# Side-chain substitutions in a minibinder against an ETS domain

A tryptophan sits on a helix of the target, an ETS domain-containing protein from jawed vertebrates, in a site it shares with histidines, a tyrosine and many charged residues. The binder is a 67-residue helical miniprotein. All structures and outcomes here come from prediction, not from measured binding.

Target sequence: MSPNKIKCSTDIKQHEKPPNSRTNPHRRGQSVHLWEFVRDLLLNPTENSEILRWEDRQAGIFRVIKSNAFAQLWGSKKNNKEMNYEKLSRALRHYYKSGILERVDGRLMYKFGEKAYGWKETWSL

Starting binder: QAEEEDERDREERERDRAFMQRAQTYIERAAASTDRNKVRIYNIFLDFLEGDIGSDEAKRRVLRLLQ

Here is the predicted structure of the unmutated complex.
């Protein structure tokens, strides 16, 4: 019997097998995934600290502070003026299937999961 | 001005919501066909949610996979 009973969600989130450098297009600028954008904003607090904030830096837990501003900022990067937080919040929850984010209790709160790379680094270095 | 933005937002939200409600069915049908289709539909839906493509384009891509 196939592995249909379980971890299919884990398998499908592996749309590319190696999750590190091959899936690391964020430095190209145009094809950045939302979770990478969130990570980079949290690691560079001087620019947008009022939009997103670490809730527990060591655990990788963050909070969305200004949800509409967050959607506008992301929409501007994607050249999509129709972006809204309803779609963004569903994108963040969609990451639960892939292990990029994990669910945590709390409104507007999210946690980086096992498949999210680069958020543990110390900034300014 | 505000009324025009509200109407546009409402129409887009309804279109997106309709697609999001239907997307679960497409995911289930693709899962019944192949594991590759599951990954492809996951990525199409992610592209839609992240704002790379609109709901009409996302629907078209999903339907092409299910032919």
């Amino acid at each position: 019997m196939s592995p249909n009973k379980i971890k299919c969600s884990t398998d499908i989130k592996q749309h590319e097998k190696p999750p590190n450098s091959r899936t690391n297009p964020h430095r190209r600028g145009q094809s950045v995934h939302l979770w990478e954008f969130v990570r980079d904003l949290l690691l560079n607090p001087t620019e947008n600290s009022e939009i997103l904030r670490w809730e527990d830096r060591q655990a990788g837990i963050f909070r969305v502070i200004k949800s509409n501003a967050f959607a506008q900022l992301w929409g501007s990067k994607k050249n999509n003026k129709e972006m809204n937080y309803e779609k963004l919040s569903r994108a963040l929850r969609h990451y639960y299937k892939s292990g990029i984010l994990e669910r945590v209790d709390g409104r507007l709160m999210y946690k980086f999961g096992e498949k999210a790379y680069g958020w543990k680094e110390t900034w300014s270095l | 001005q505000a009324e025009e933005e509200d109407e546009r937002d409402r129409e887009e939200r309804e279109r997106d919501r309709a697609f999001m409600q239907r997307a679960q069915t497409y995911i289930e049908r693709a899962a019944a066909s192949t594991d590759r289709n599951k990954v492809r539909i996951y990525n199409i839906f992610l592209d839609f949610l992240e704002g790379d493509i609109g709901s009409d384009e996302a629907k078209r891509r999903v339907l092409r996979l299910l032919q």

Each candidate is compared with the parent sequence, the best design so far. Substitutions are always in the binder.

## Candidate 1

Q: Tyr42, on binder helix 2, rests against target His94 and Lys97 and hydrogen-bonds to Ser98 and, through its backbone, His94. What does Tyr42Glu do?

A: It is predicted to be roughly neutral and is not kept. Glu42 still touches His94, and its salt bridge to Lys97 probably offsets the lost hydrogen bonds.

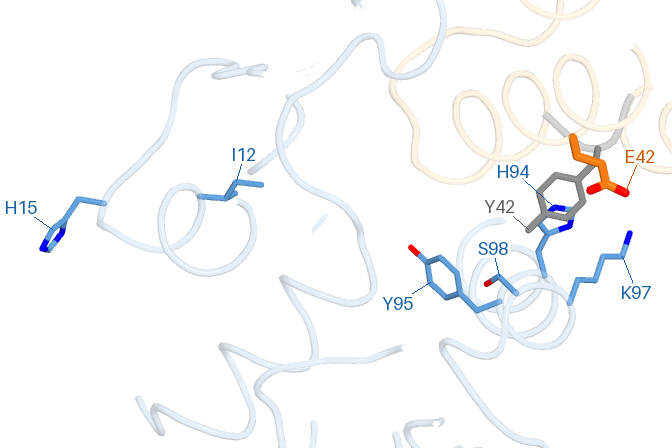
Tyr42Glu near target His94, Lys97 and Ser98, with the old side chain gray, the new one orange and target residues blue. Throughout, dashed lines are the polar contacts of just the one model drawn; the description keeps to bonds found in a majority of the models.

## Candidate 2

Q: Glu12, on binder helix 1, lies against the like-charged target Glu82. How does Glu12Met fare?

A: It scores above the parent sequence and is carried forward. Methionine keeps the contact, presumably without the repulsion, and binder Arg17, Met20 and Phe45 gain packing.

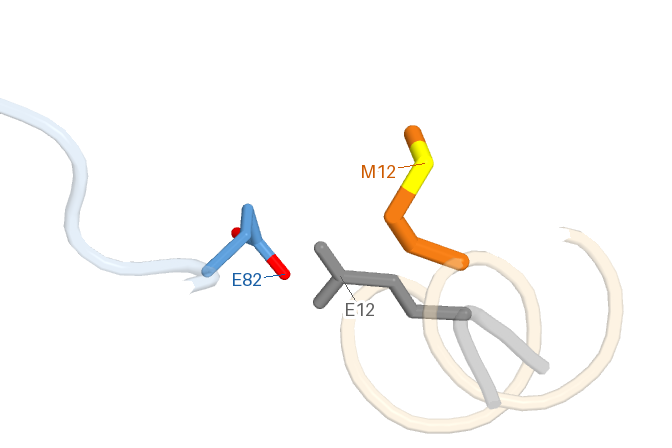
Glu12Met beside target Glu82.

## Candidate 3

Q: Tyr42 contacts target His94, Lys97 and Ser98. What follows from Tyr42Arg?

A: The substitution is predicted to be strongly deleterious. The binder shifts, Arg42 only grazes His94, and binder Phe45 and Leu46 lose contacts. A positive charge probably sits poorly near Lys97.

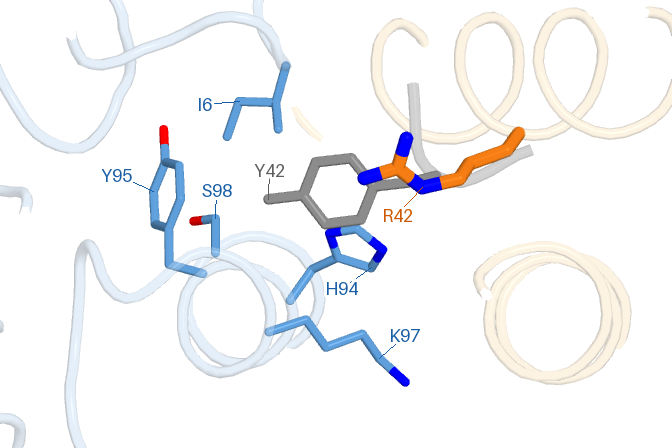
Tyr42Arg near target His94, Lys97 and Ser98.

## Candidate 4

Q: On binder helix 2, Leu49 touches target Arg90, Ala91 and His94, while Glu50 hydrogen-bonds to His33, Tyr95, the Leu34 backbone and, through its own backbone, Trp74. What about Leu49Trp with Glu50Thr?

A: The pair scores far below the parent sequence. In a shifted pose, Trp49 trades His94 for Lys87, and Thr50 keeps only the Trp74 bond. Threonine may be too short for the other partners, but the two effects cannot be separated.

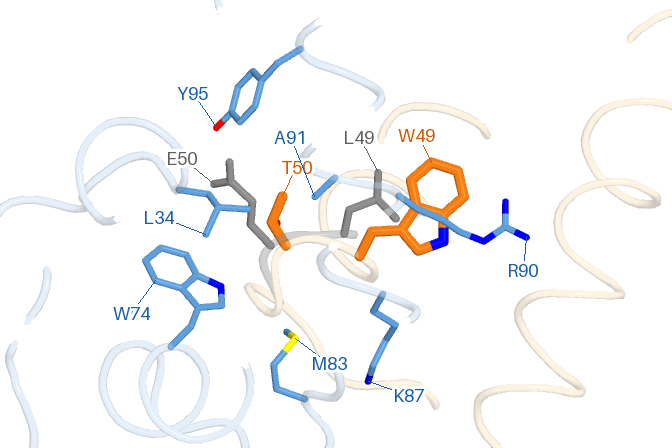
Leu49Trp and Glu50Thr among target Leu34, Trp74, Lys87, Arg90 and Ala91.

## Candidate 5

Q: Asp16, on binder helix 1, pairs with target Lys87, and Glu50 bonds to His33, Leu34 and Tyr95. How do Asp16Trp and Glu50Ser fare together?

A: They score far lower, and no reliable bound arrangement emerges. Losing either acid could be responsible.

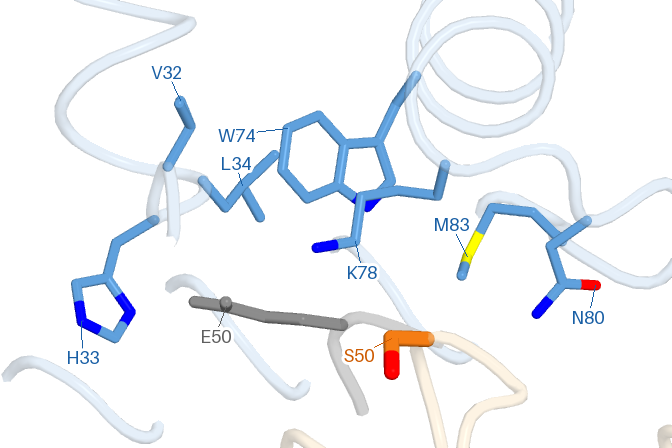
Glu50Ser, laid onto the earlier pose, near target His33, Leu34 and Trp74.

## Candidate 6

Q: Met20, on binder helix 1, lies against target Glu86, Lys87 and Arg90. What does Met20Asn do?

A: It is predicted to be strongly deleterious, leaving the binder's placement uncertain. These charged residues have long hydrocarbon stems, which methionine can probably cover better than short, polar asparagine.

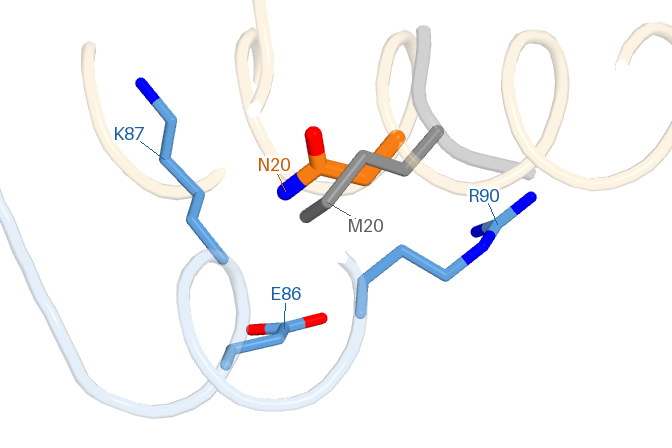
Met20Asn, laid onto the earlier pose, beside target Glu86, Lys87 and Arg90.

## Candidate 7

Q: Tyr42 touches target His94 and Lys97 and hydrogen-bonds to Ser98. What is the effect of Tyr42Phe?

A: This candidate scores below the parent sequence. The ring still meets His94 and Lys97, but the Ser98 bond disappears with the hydroxyl, and binder Glu50 loses His33. Position 42 seems to need a favorable polar interaction, which tyrosine and glutamate each supply.

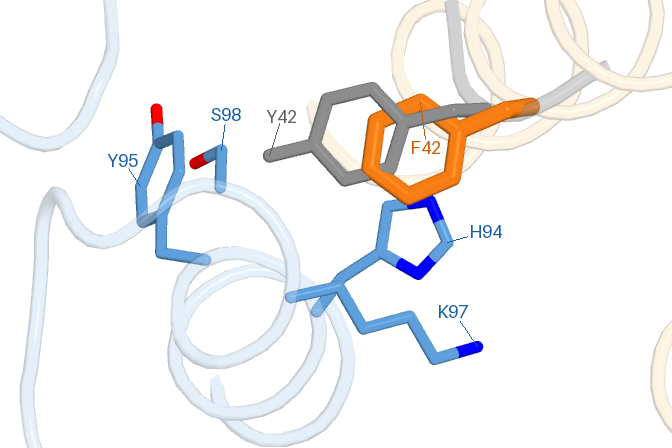
Tyr42Phe near target His94, Lys97 and Ser98.

## Candidate 8

Q: Leu49 sits against target Arg90, Ala91 and His94. How does Leu49Tyr compare?

A: Predicted to be beneficial, it joins the parent sequence. The pose shifts, and Tyr49 touches the same residues. A flat ring may cover them better, though the contacts alone do not explain the gain.

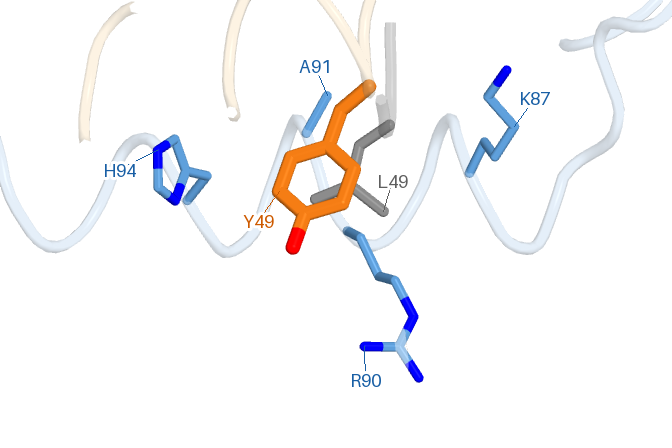
Leu49Tyr beside target Arg90, Ala91 and His94.

## Candidate 9

Q: Glu50 hydrogen-bonds to target His33, Leu34, Trp74 and Tyr95. What happens with Glu50Gln?

A: It scores lower. The binder moves, and Gln50 keeps the Leu34 and Trp74 bonds but loses His33 and Tyr95. Since the two side chains are similar in size, the carboxylate, which accepts hydrogen bonds at both oxygens, appears to matter.

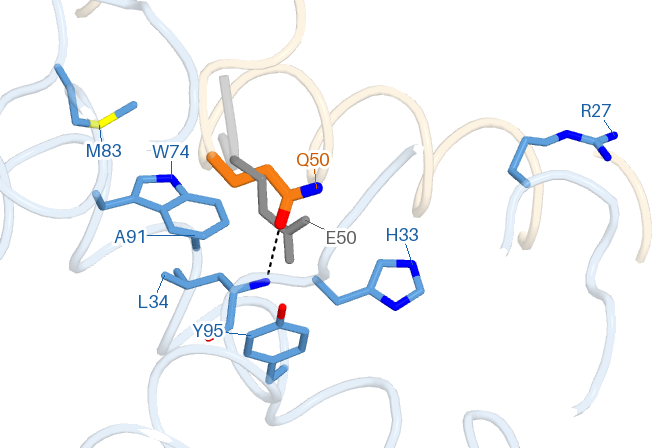
Glu50Gln among target His33, Leu34, Trp74 and Tyr95.

## Candidate 10

Q: Met20 touches target Glu86, Lys87 and Arg90, whereas Arg61, on binder helix 3, has no lasting contact. What do Met20Trp and Arg61Ser do?

A: Together they are predicted to be strongly deleterious. Neither new residue holds the target, and in the altered pose binder Asp16 and Arg17 lose their salt bridges. Tryptophan's bulk may displace helix 1, although Arg61Ser could contribute.

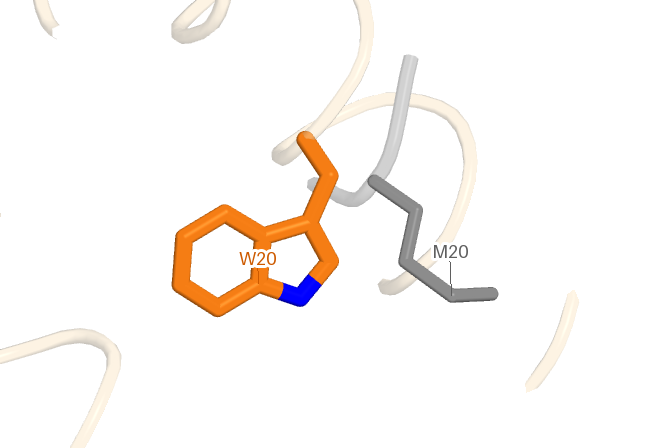
Met20Trp, with the old binder laid onto the new pose and no target residue close enough to draw.

## Candidate 11

Q: Leu46, on binder helix 2, nestles against target His94 and Tyr95. How does Leu46Val fare?

A: It scores below the parent sequence. The pose changes, and Val46 just brushes His94. Valine is also nonpolar but probably lacks the reach.

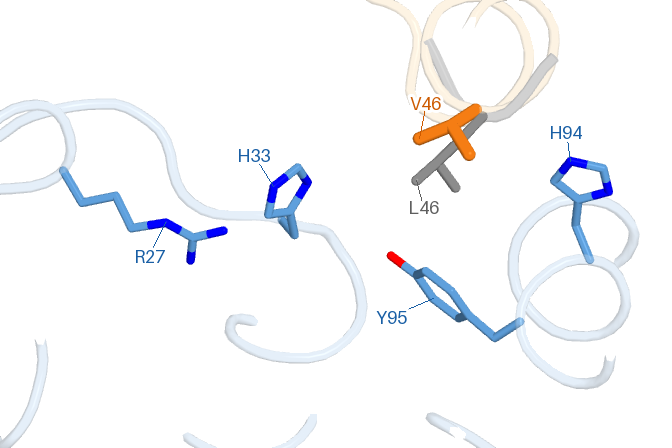
Leu46Val near target His94 and Tyr95.

## Candidate 12

Q: Tyr42 still contacts target His94, Lys97 and Ser98. What does Tyr42Arg do now that the binder carries Tyr49?

A: The prediction is again deleterious, though less severely. Arg42 keeps His94 but loses Ser98 and sits close to Lys97, where repulsion is likely.

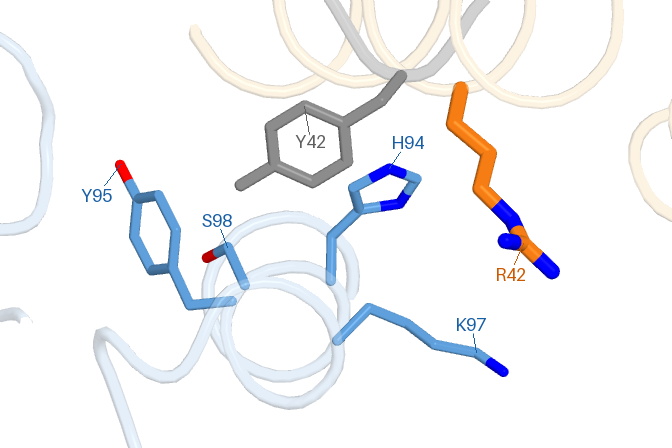
Tyr42Arg beside target His94, Lys97 and Ser98.

## Candidate 13

Q: Tyr42 lies along target His94, Lys97 and Ser98, and nearby binder Phe45 only skims His94. What about Tyr42Arg with Phe45Leu?

A: The combination scores far below the parent sequence. The binder shifts, and neither residue keeps a stable contact. Since Tyr42Arg alone costs less in this parent, Phe45Leu may add to the damage, perhaps by loosening helix 2.

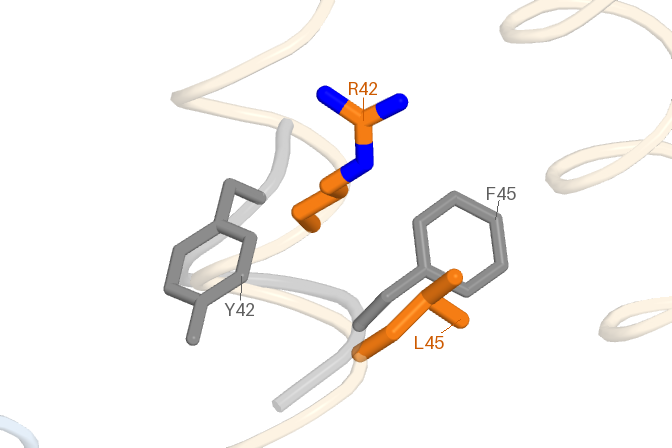
Tyr42Arg and Phe45Leu, with the old binder laid onto the new pose and no target residue near enough to show.

## Candidate 14

Q: Met12 touches target Glu82, and Leu46 touches His94 and Tyr95. How do Met12Asn and Leu46Tyr fare?

A: They are predicted to be strongly deleterious, with no dependable pose. Tyrosine may crowd leucine's space, or asparagine may pack poorly; neither is tested alone.

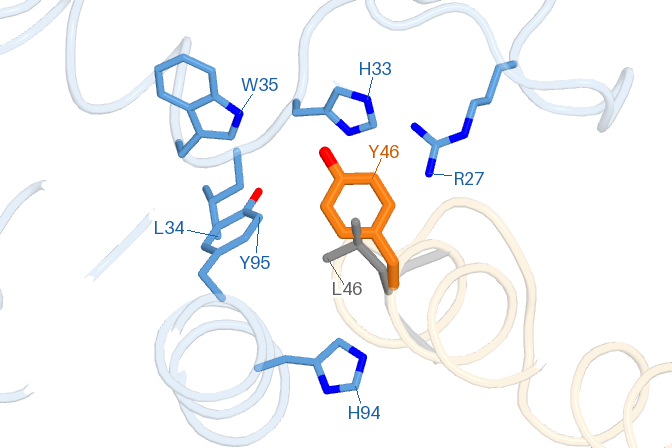
Leu46Tyr, laid onto the earlier pose, near target His33, His94 and Tyr95.

## Candidate 15

Q: Glu50 bonds to target His33, Leu34, Trp74 and Tyr95. What follows from Glu50Met?

A: This candidate scores far lower. Met50 lies against Leu34, Ala91 and Tyr95, but only its backbone bond to Trp74 survives. The binder shifts, and its Tyr42 loses hydrogen bonds too. Nonpolar packing apparently cannot replace the polar network.

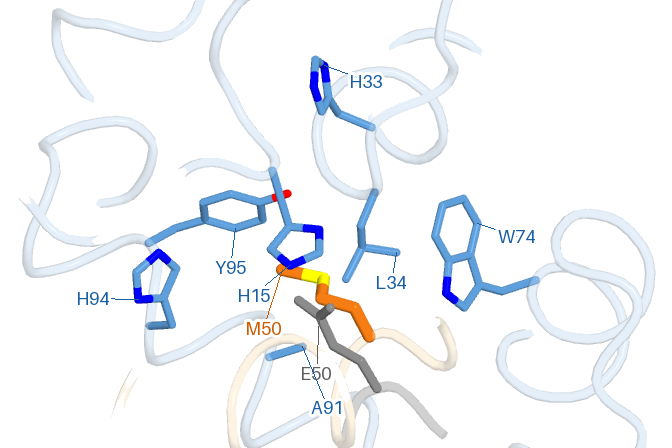
Glu50Met among target His33, Leu34, Trp74, Ala91 and Tyr95.

## Candidate 16

Q: Asp9, on binder helix 1, sits near the like-charged target Glu82, while Asn43, on helix 2, has no regular partner. What do Asp9Arg and Asn43His do?

A: The pair scores above the parent sequence, and both are kept. Arg9 forms a salt bridge with Glu82, while His43 makes no lasting contact. Turning repulsion into attraction is the likely reason, although neither substitution is isolated.

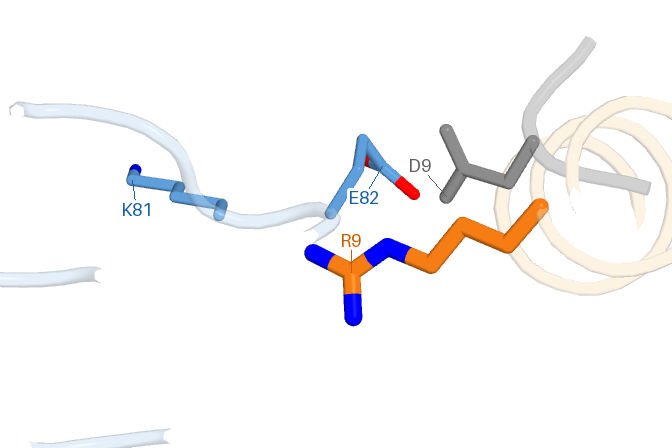
Asp9Arg beside target Lys81 and Glu82.

## Candidate 17

Q: Tyr42 retains its contacts with target His94, Lys97 and Ser98. How does Tyr42Arg fare alongside binder Arg9 and His43?

A: It is predicted to be strongly deleterious. Arg42 touches His94 and the like-charged Lys97 but makes neither of tyrosine's hydrogen bonds, and binder Glu50 loses its bond to His33. Charge mismatch is again plausible.

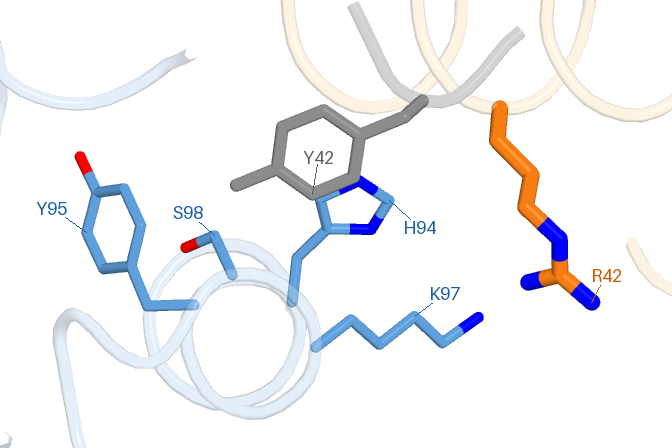
Tyr42Arg near target His94, Lys97 and Ser98.

## Candidate 18

Q: Neither Ala23, on binder helix 1, nor Arg40, on helix 2, consistently touches the target. What is the effect of Ala23Glu with Arg40Met?

A: The predicted effect is about neutral, so the parent sequence stays. Glu23 gains a salt bridge to target Arg90 and a hydrogen bond to His94, while Met40 remains unengaged. Lost packing at binder Arg9 and Tyr42 may cancel the gains.

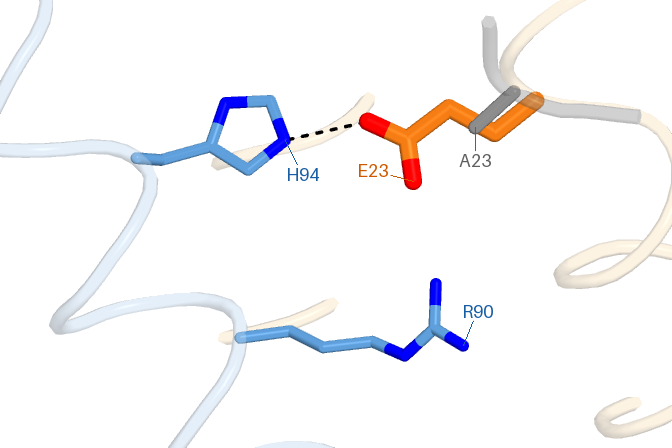
Ala23Glu beside target Arg90 and His94.

## Candidate 19

Q: Gln1, at the binder's tip, has no stable contact, and Tyr42 meets target His94, Lys97 and Ser98. What about Gln1Pro with Tyr42Arg?

A: This scores below the parent sequence. Pro1 stays clear of the target, while Arg42 loses Ser98 and lies near Lys97. The result resembles Tyr42Arg alone, making that the likelier cause.

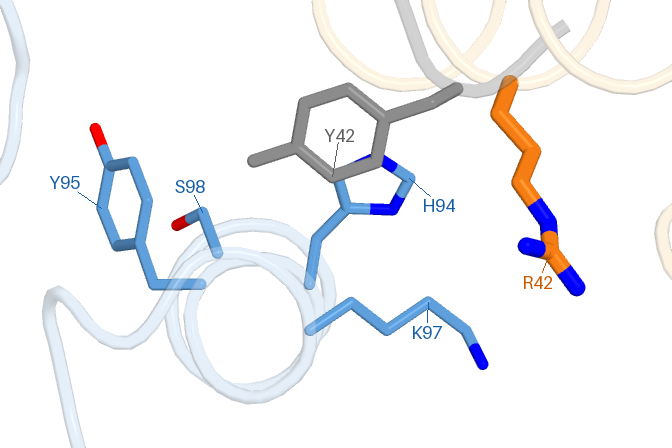
Tyr42Arg alongside target His94, Lys97 and Ser98.

## What this target wants from a binder

The best design is candidate 16, carrying Asp9Arg, Glu12Met, Asn43His and Leu49Tyr. It scores far above the starting binder, and its interface is predicted with confidence.

Final binder: QAEEEDERRREMRERDRAFMQRAQTYIERAAASTDRNKVRIYHIFLDFYEGDIGSDEAKRRVLRLLQ

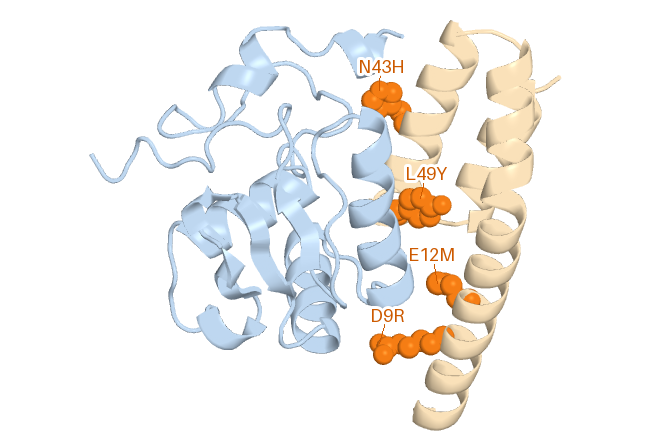
The final complex, with the target pale blue, the binder pale orange and side chains that differ from the start as orange spheres.

On binder helix 2, the predictions favor glutamate at 50, bonding to target His33, Leu34 and Tyr95; leucine at 46, against His94 and Tyr95; and tyrosine at 49, over Arg90, Ala91 and His94. Position 42 suits tyrosine, which bonds to Ser98, and in the starting design glutamate does about as well by pairing with Lys97.

On helix 1, they favor a flexible nonpolar methionine at 20 and no acid facing target Glu82: methionine at 12 and probably arginine at 9. The best design also retains salt bridges from binder Asp16, Arg17 and Asp52 to target Lys87, Glu86 and Lys78, respectively, though none is tested alone.

The predictions argue against arginine or phenylalanine at 42, removing the carboxylate at 50, shortening Leu46, and placing a short polar residue at 20. Tryptophan at 16, 20 or 49 and tyrosine at 46 also accompany large losses, but only in pairs, so their own effects remain uncertain.